Side-chain replacements in a minibinder for an HK97 gp10 family phage protein

The surface we are covering belongs to a bacterial HK97 gp10 family phage protein. It takes in an exposed strand near the amino terminus, the loop that follows it, and a second stretch of strand flanked by helices. Our binder has 89 residues. The structures are models, so every effect on binding is a prediction and not a measurement.

The target sequence: MRPTIRVTGIDQCISFGDLISTNVSQAIEKETELGAKAVRKRERELAPVKSGLLRKSIVNRKGKYGISRMVRAKAPHAPLQEYGTKRGVKGKHFAERARRELMPGIQEKIRTAVRNEVRR

The starting binder: HETIEVSSKKDAKKLLKELEKLQEKEKNKVLEKHLKKLKEALEDDASYEEVSMALLSVLALIKAGNGGKGLNVIYPPPPDGTEVVLAPV

Predicted structure:
Amino acid sequence: MRPTIRVTGIDQCISFGDLISTNVSQAIEKETELGAKAVRKRERELAPVKSGLLRKSIVNRKGKYGISRMVRAKAPHAPLQEYGTKRGVKGKHFAERARRELMPGIQEKIRTAVRNEVRR
Amino acid sequence: HETIEVSSKKDAKKLLKELEKLQEKEKNKVLEKHLKKLKEALEDDASYEEVSMALLSVLALIKAGNGGKGLNVIYPPPPDGTEVVLAPV
């Protein structure tokens, strides 16, 4: 199953050419990298202790064609540990919990970094 | 107010064309560079994951250029994965 990106408001967006600078782009990329490191660290803390292979498999990588990053548990059993089974294995939701705890703060840091660059 | 949904590389290609129209008006070199990277991902037949990450990079720059207003992007986690994608939107 493929995730769906849902976008609203493009027709109302006017990018002012001077506001998307190299400095703004670099600030966004830096905060995104720092945020991914924090999410990876938190996922490793929340991963089941007995699953050393799962914890070891949690990586942070940059996309090949941009500045977005992904934190992924690469172990084959990671979805089982995240979601559990109906046969009684309880899901640990380590990725969801890390995302929920940290993403709002990461997004605010990105917004602040952009504002600081624009104010200059 | 109109919602655009991207669930395939074909959808991403359609959205790229609309974003290129915006770039024609804005003439921004940083946005142009990232639009070229998204186009390259599509021409390379990269995975939907890589195309998605490239698209989210472009949308983040547009949102930043619009002062963080107006653009809303939702990218839920895949149901069978444990990925957390950090796009700066």
């Amino acid at each position: 199953m493929r995730p769906t990106i849902r976008v609203t408001g493009i027709d109302q967006c006017i990018s002012f050419g001077d506001l998307i600078s190299t400095n703004v782009s670099q600030a966004i990329e830096k905060e995104t990298e720092l945020g991914a490191k924090a999410v990876r660290k938190r996922e490793r803390e929340l991963a089941p202790v007995k699953s050393g292979l799962l914890r070891k498999s949690i990586v942070n990588r940059k996309g090949k064609y941009g500045i977005s990053r992904m934190v992924r548990a690469k172990a084959p059993h990671a979805p089982l540990q995240e979601y559990g089974t109906k046969r009684g294995v309880k899901g640990k939701h380590f990725a969801e919990r890390a995302r929920r705890e940290l993403m709002p703060g990461i997004q605010e840091k990105i917004r602040t970094a952009v504002r600081n660059e624009v104010r200059r | 107010h109109e919602t655009i949904e991207v669930s395939s590389k074909k959808d991403a290609k359609k959205l790229l064309k609309e974003l290129e129209k915006l770039q024609e008006k804005e003439k921004n070199k940083v946005l142009e560079k990232h639009l070229k990277k998204l186009k390259e991902a599509l021409e390379d037949d990269a995975s939907y994951e890589e195309v998605s990450m490239a698209l989210l990079s472009v949308l983040a720059l547009i949102k930043a250029g619009n002062g963080g207003k107006g653009l809303n992007v939702i990218y839920p986690p895949p149901p069978d994965g444990t990925e957390v994608v950090l796009a700066p939107v």

The binder pairs two short strands with target residues Ile5 to Thr8, sets its helices against the target's loops around Phe16 and Tyr65, and runs its tail along target Arg69 to Ala73. Each mutant is made from, and compared with, the best design so far, which we call the template. Replaced residues always belong to the binder.

We begin with glutamate in place of Ser8, histidine in place of Glu49 and serine in place of Glu50. Predicted affinity is lower. In the binder's third helix, Glu49 forms salt bridges with target Arg61 and Arg72, while Glu50 pairs with Arg61 and hydrogen-bonds to the target's Lys64 backbone. All of these go, whereas position 8 only grazes the target either way. Removing acids from a basic patch is the likely cost, and we keep the template.

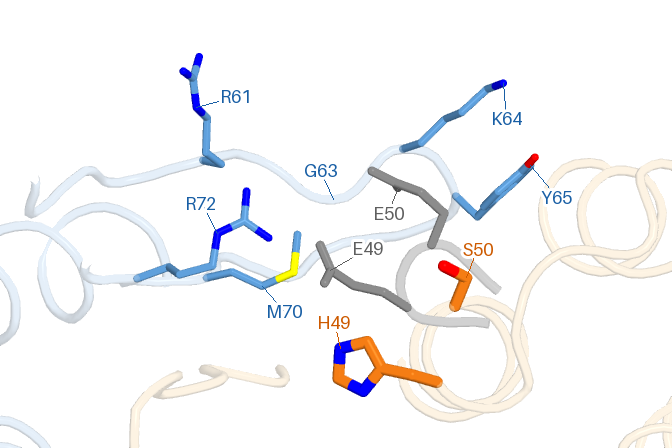
Histidine at 49 and serine at 50 near target Arg61, Lys64 and Arg72, with old side chains gray, new ones orange and target residues blue. Throughout, dashed lines are the polar contacts of just the one model drawn; the text follows the consensus of the predictions, so the two can differ.

Next comes isoleucine in place of Tyr48, with aspartate in place of Glu49. The modelled interface holds about level. That is surprising: Tyr48 lies against target Arg2 and Pro3 and hydrogen-bonds to the Pro3 backbone, isoleucine hardly reaches Arg2, and the shorter acid loses its salt bridges. These contacts appear dispensable, but with nothing gained the template stays.

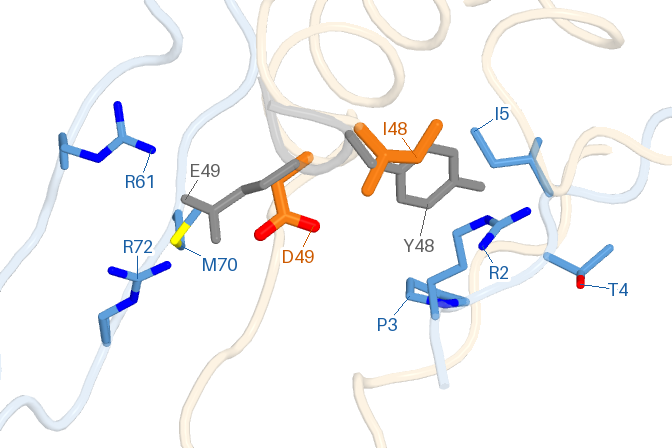
Isoleucine at 48 and aspartate at 49, with target Arg2, Pro3, Arg61 and Arg72.

With asparagine in place of Lys37, isoleucine in place of Leu86 and leucine in place of Ala87, the modelled interface improves. In the tail, Ile86 keeps the backbone hydrogen bond to target Arg69 and the packing on Ala36, Val39 and Met103, trading Gly35 for Thr32 and Arg69. Leu87 reaches target Met103 and Gln107, where alanine touched almost nothing. Position 37 still rests on target Tyr65. Fuller nonpolar packing by the tail is a plausible cause, though the replacements are not separated. All three enter the template.

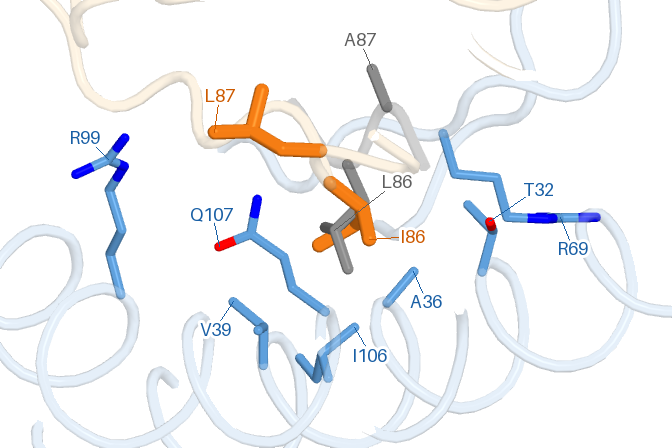
Isoleucine at 86 and leucine at 87, with target Thr32, Ala36, Val39 and Gln107.

Now we put lysine in place of Leu55 and arginine in place of Glu83. Predicted affinity is much lower, and the mutant has no reliable docked position, so there are no new contacts to read. Glu83 lies against target Met70 and Arg72, where another arginine could be repelled. Leu55 scarcely meets the target, so a charge there might instead upset the binder's fold. Neither is kept.

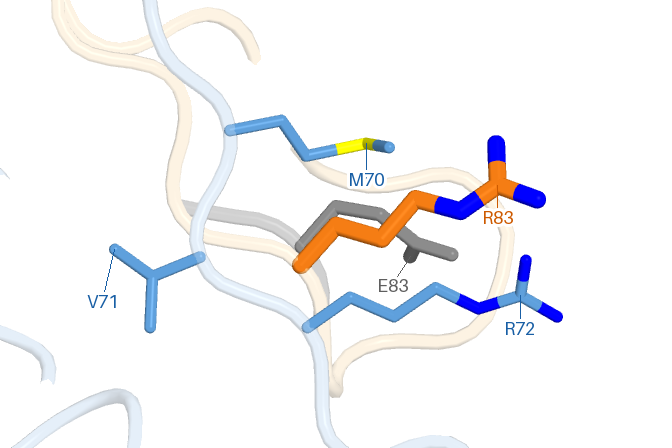
Arginine at 83, with target Met70, Val71 and Arg72.

Alanine in place of Glu26, threonine in place of Pro76 and glycine in place of Asp80 leave predicted affinity about the same. Glu26, in the first helix, hydrogen-bonds to the backbone of target Ser15, Phe16 and Gly17; alanine merely touches Phe16. Gly80 gives up a bond to target Met1. But threonine has the backbone NH that proline lacks, and it gains a backbone hydrogen bond with target Thr4. Gain and loss may cancel, and the template stands.

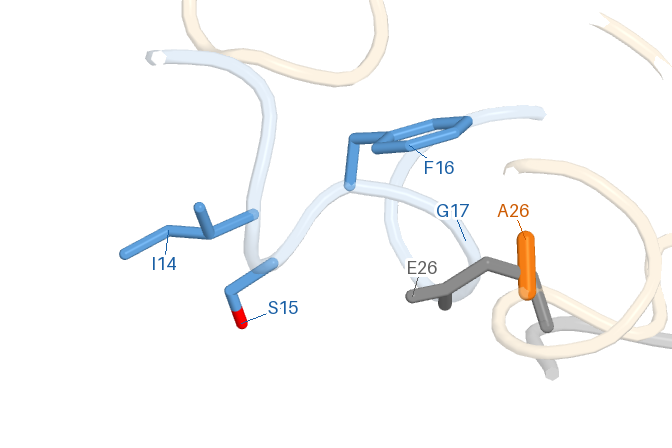
Alanine at 26, with target Ser15, Phe16 and Gly17.

The next mutant has methionine in place of Glu40, tryptophan in place of Ala41 and glutamine in place of Pro78. The modelled interface deteriorates sharply. Positions 40 and 41, in the second helix, still touch target Tyr65, and the tryptophan adds Lys64, yet binder Asp44 and Ala46 lose their hold on that tyrosine. Added bulk may be disrupting the fit around the ring. Gln78 gains target Arg2 and Pro3, but may also loosen a proline-rich loop. We discard the set.

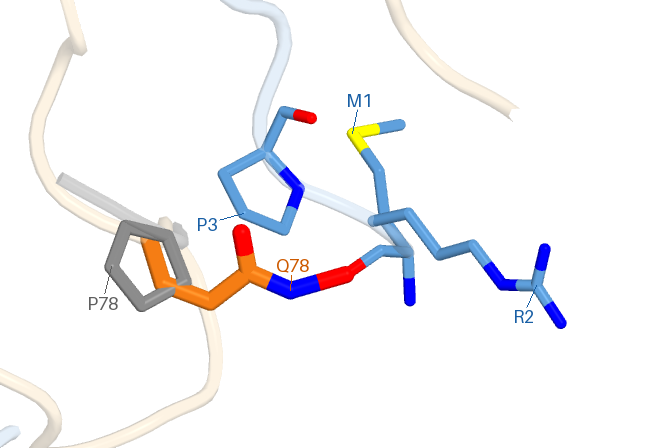
Glutamine at 78, with target Met1, Arg2 and Pro3.

Consider lysine in place of Val6, valine in place of Ser52 and valine in place of Thr82. Predicted affinity is far lower, with no trustworthy model of the complex. In the template, Val6 pairs its backbone with target Ile5, Ser52 just brushes that residue, and Thr82 hydrogen-bonds to the backbone of target Ala73. Valine resembles threonine in shape but lacks its hydroxyl. That could matter, as could a charge in the first strand; we cannot tell which, and the template is retained.

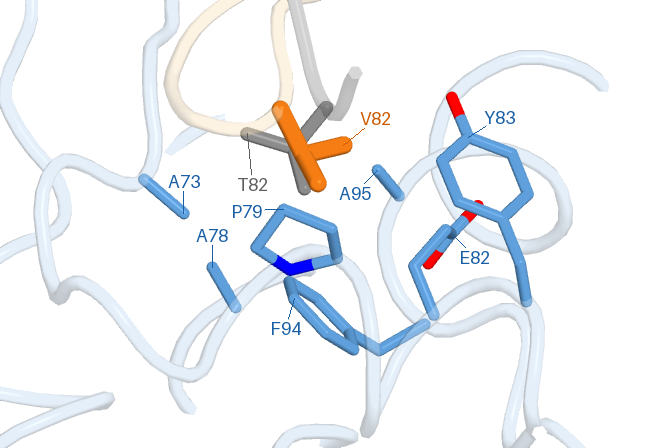
Valine at 82, with target Ala73, Ala78 and Glu82.

For valine in place of Thr3 together with glycine in place of Ile86, predicted affinity is lower. Val3 exchanges a hydrogen bond to target Thr8 for simple packing. Glycine loses the nonpolar contacts with target Ala36, Val39 and Met103, along with the backbone bond to Arg69, and binder Thr82 also lets go of target Ala73. Emptying that hydrophobic site probably loosens the tail, so Ile86 and Thr3 stay.

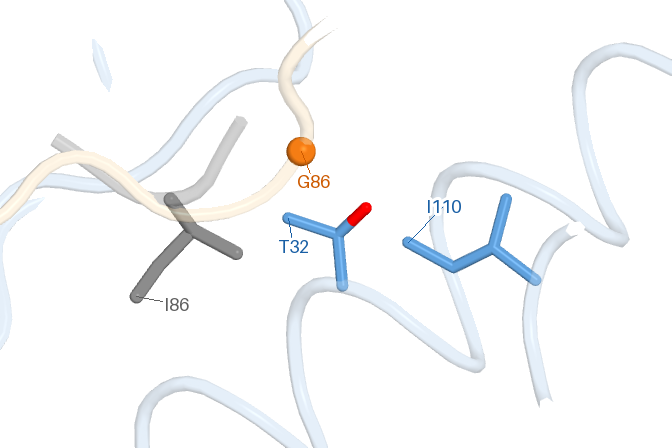
Glycine at 86 near target Thr32 and Ile110, with the old binder laid onto the new pose.

We turn to threonine in place of Ala41, tyrosine in place of Leu61 and valine in place of Ala64. The modelled interface deteriorates badly. Leu61, in the third helix, packs on target Ile20 and Ser25; tyrosine leaves both for Ile28. Val64 touches target Val114 just as alanine does. Thr41 stays on target Tyr65, but binder Glu40 and Asp44 no longer pack there. Every replacement is larger, which suggests crowding, and none is adopted.

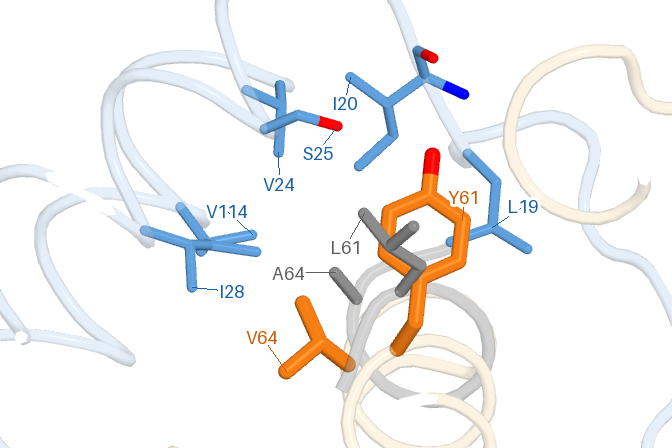
Tyrosine at 61 and valine at 64, with target Ile20, Ser25, Ile28 and Val114.

Leucine in place of Asn28, aspartate in place of Glu83 and valine in place of Ile86 give much lower predicted affinity. The amide of Asn28, in the loop after the first helix, hydrogen-bonds to the backbone of target Gly17 and Ile20. Leucine can only pack, here on Phe16 and Gly17. The smaller Val86 no longer reaches target Val39. Asp83 gains a salt bridge with target Arg72, apparently too little to compensate. We stay with the template.

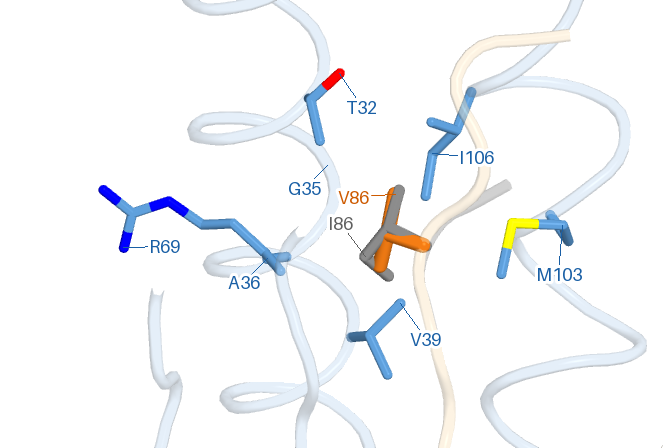
Valine at 86, with target Thr32, Ala36, Val39 and Met103.

Now take threonine in place of Ile4 and methionine in place of Leu22. Predicted affinity is higher. Thr4 keeps the backbone pairing with target Val7, and its branched side chain suits a strand. Met22, in the first helix, keeps target Phe16 and extends to Ile10, which binder Leu71 releases as it picks up Val7. The longer, flexible side chain may fill this hydrophobic patch better, though the credit could belong to either replacement. This mutant becomes the template.

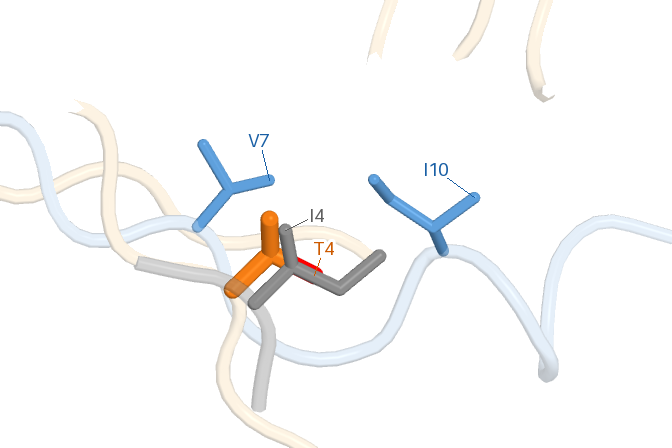
Threonine at 4, with target Val7 and Ile10.

With leucine in place of Asn28 and isoleucine in place of Ala64, the modelled interface deteriorates severely. Leucine again forfeits the hydrogen bonds to target Gly17 and Ile20. Ile64 adds packing on target Ile20 and Ile28, but binder Glu2 loses its backbone pairing with target Gly9. Extra nonpolar contact does not seem to repay lost polar bonds, and may itself crowd the site. Both are dropped.

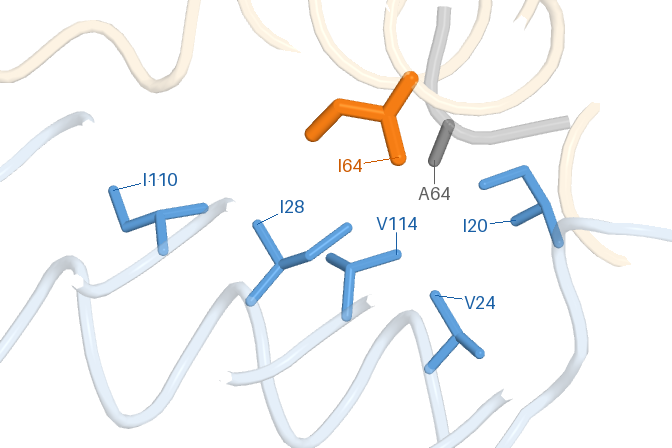
Isoleucine at 64, with target Ile20, Ile28 and Val114.

Then we have tyrosine in place of Lys63 and threonine in place of Ile74. Predicted affinity is lower. Lys63, in the third helix, has no lasting contact with the target, while tyrosine reaches target Arg111 and Val114. Meanwhile, binder Glu26 loses its bonds to target Ser15 and Phe16, perhaps because the ring shifts the fit. Thr74 preserves the second strand's pairing with target Arg6. The template is unchanged.

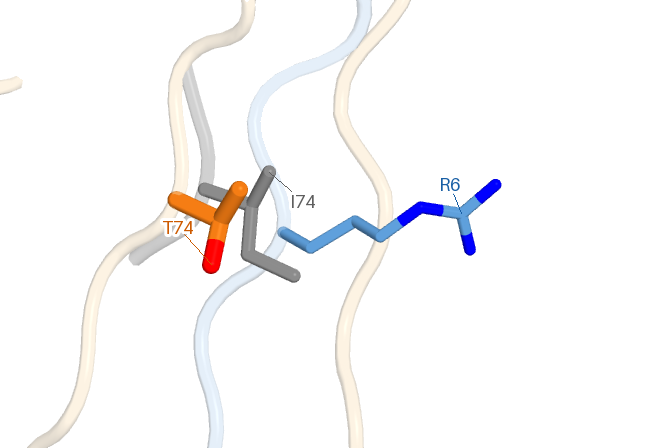
Threonine at 74, with target Arg6.

Another mutant combines aspartate in place of Glu43, tyrosine in place of Lys63 and aspartate in place of Glu83. The modelled interface deteriorates. Position 43 stays clear of the target, Tyr63 meets target Arg111, and Asp83 pairs with target Arg72. Against these gains, binder Glu26 and Asn66 lose hydrogen bonds to the backbone of target Ser15 and Ile14, respectively. Tyr63 has now twice accompanied a weakened grip on that loop, which makes it a suspect. We keep none of the three.

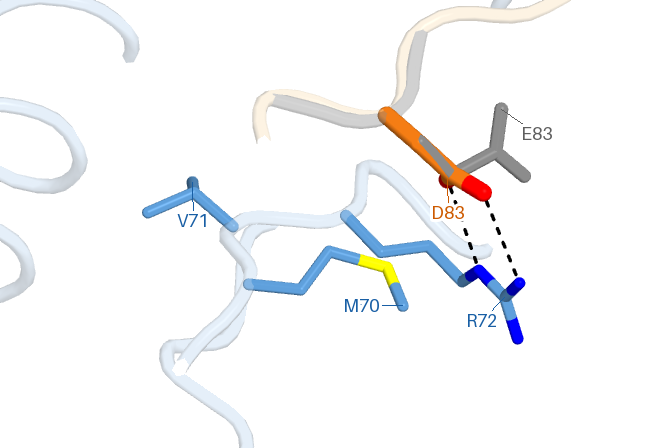
Aspartate at 83, with target Met70, Val71 and Arg72.

With aspartate in place of Glu5, threonine in place of Ile74 and methionine in place of Tyr75, predicted affinity barely moves. Asp5 retains the salt bridge to target Arg6, Thr74 the backbone pairing with it, and Met75 the packing on target Pro3 and Ile5. Each seems able to do its predecessor's job. Since Thr74 is tolerated here, Tyr63 looks the likelier cause of their earlier joint decline. The template stays.

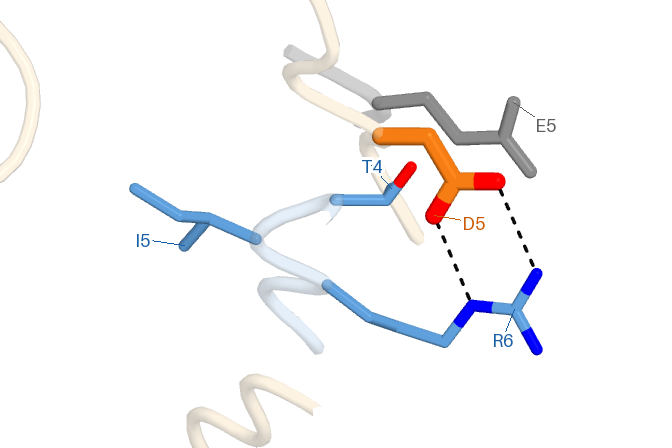
Aspartate at 5, with target Thr4, Ile5 and Arg6.

Serine in place of Asn28 and lysine in place of Glu40 bring lower predicted affinity. Serine is polar, but apparently too short to bridge target Gly17 and Ile20: both hydrogen bonds vanish, as they do with leucine. Lys40 still packs on target Tyr65, although its reversed charge may contribute. The template keeps Asn28 and Glu40.

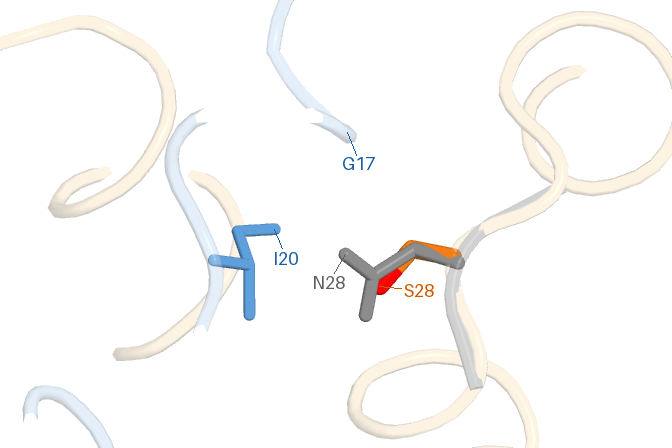
Serine at 28, with target Gly17 and Ile20.

We also examine aspartate in place of Glu5 with asparagine in place of Ser7. The modelled interface is essentially unchanged. The shorter acid packs less on target Arg6 but keeps the salt bridge, and Asn7 rests on target Thr4 as serine does. Either acid seems to serve at position 5, and the template stands.

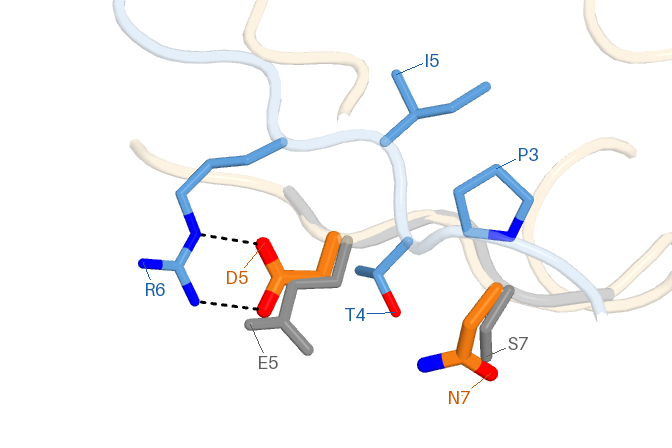
Aspartate at 5 and asparagine at 7, with target Thr4 and Arg6.

The best design overall therefore carries Thr4, Met22, Asn37, Ile86 and Leu87. Its interface is modelled with confidence, and its predicted affinity is much higher than that of the starting binder.

Its sequence: HETTEVSSKKDAKKLLKELEKMQEKEKNKVLEKHLKNLKEALEDDASYEEVSMALLSVLALIKAGNGGKGLNVIYPPPPDGTEVVILPV

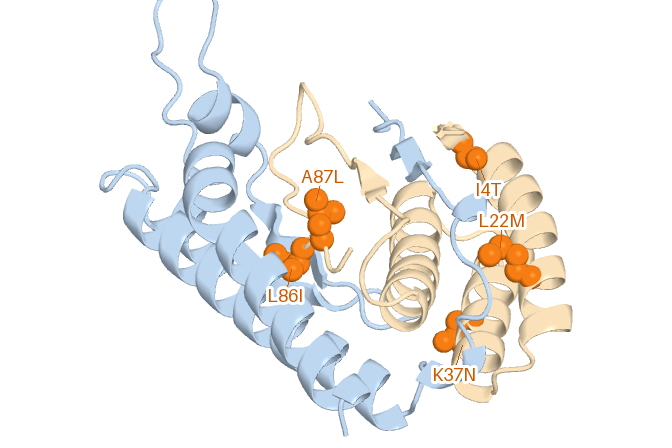
The final complex, with the target pale blue, the binder pale orange and the side chains that differ from the start as orange spheres.

So what does this target want? Remembering that replacements always come in groups, the predictions favor substantial nonpolar side chains at binder positions 86 and 87, against target Ala36, Val39 and Met103, and methionine at 22, against target Ile10 and Phe16. They favor strands that pair with target Ile5 to Thr8, with some freedom at binder positions 5, 7, 74 and 75. Among the binder's polar residues, they favor asparagine at 28 for the target's Gly17 and Ile20 backbone, threonine at 82 for target Ala73, and acids at 49, 50 and 83 facing target Arg61 and Arg72.

They argue against shrinking binder position 86, enlarging Ala41, Leu61 or Ala64, placing tyrosine at 63, and introducing positive charge at 6, 55 or 83. In these models, new contacts seldom pay when the hydrogen bonds and close packing around them are disturbed.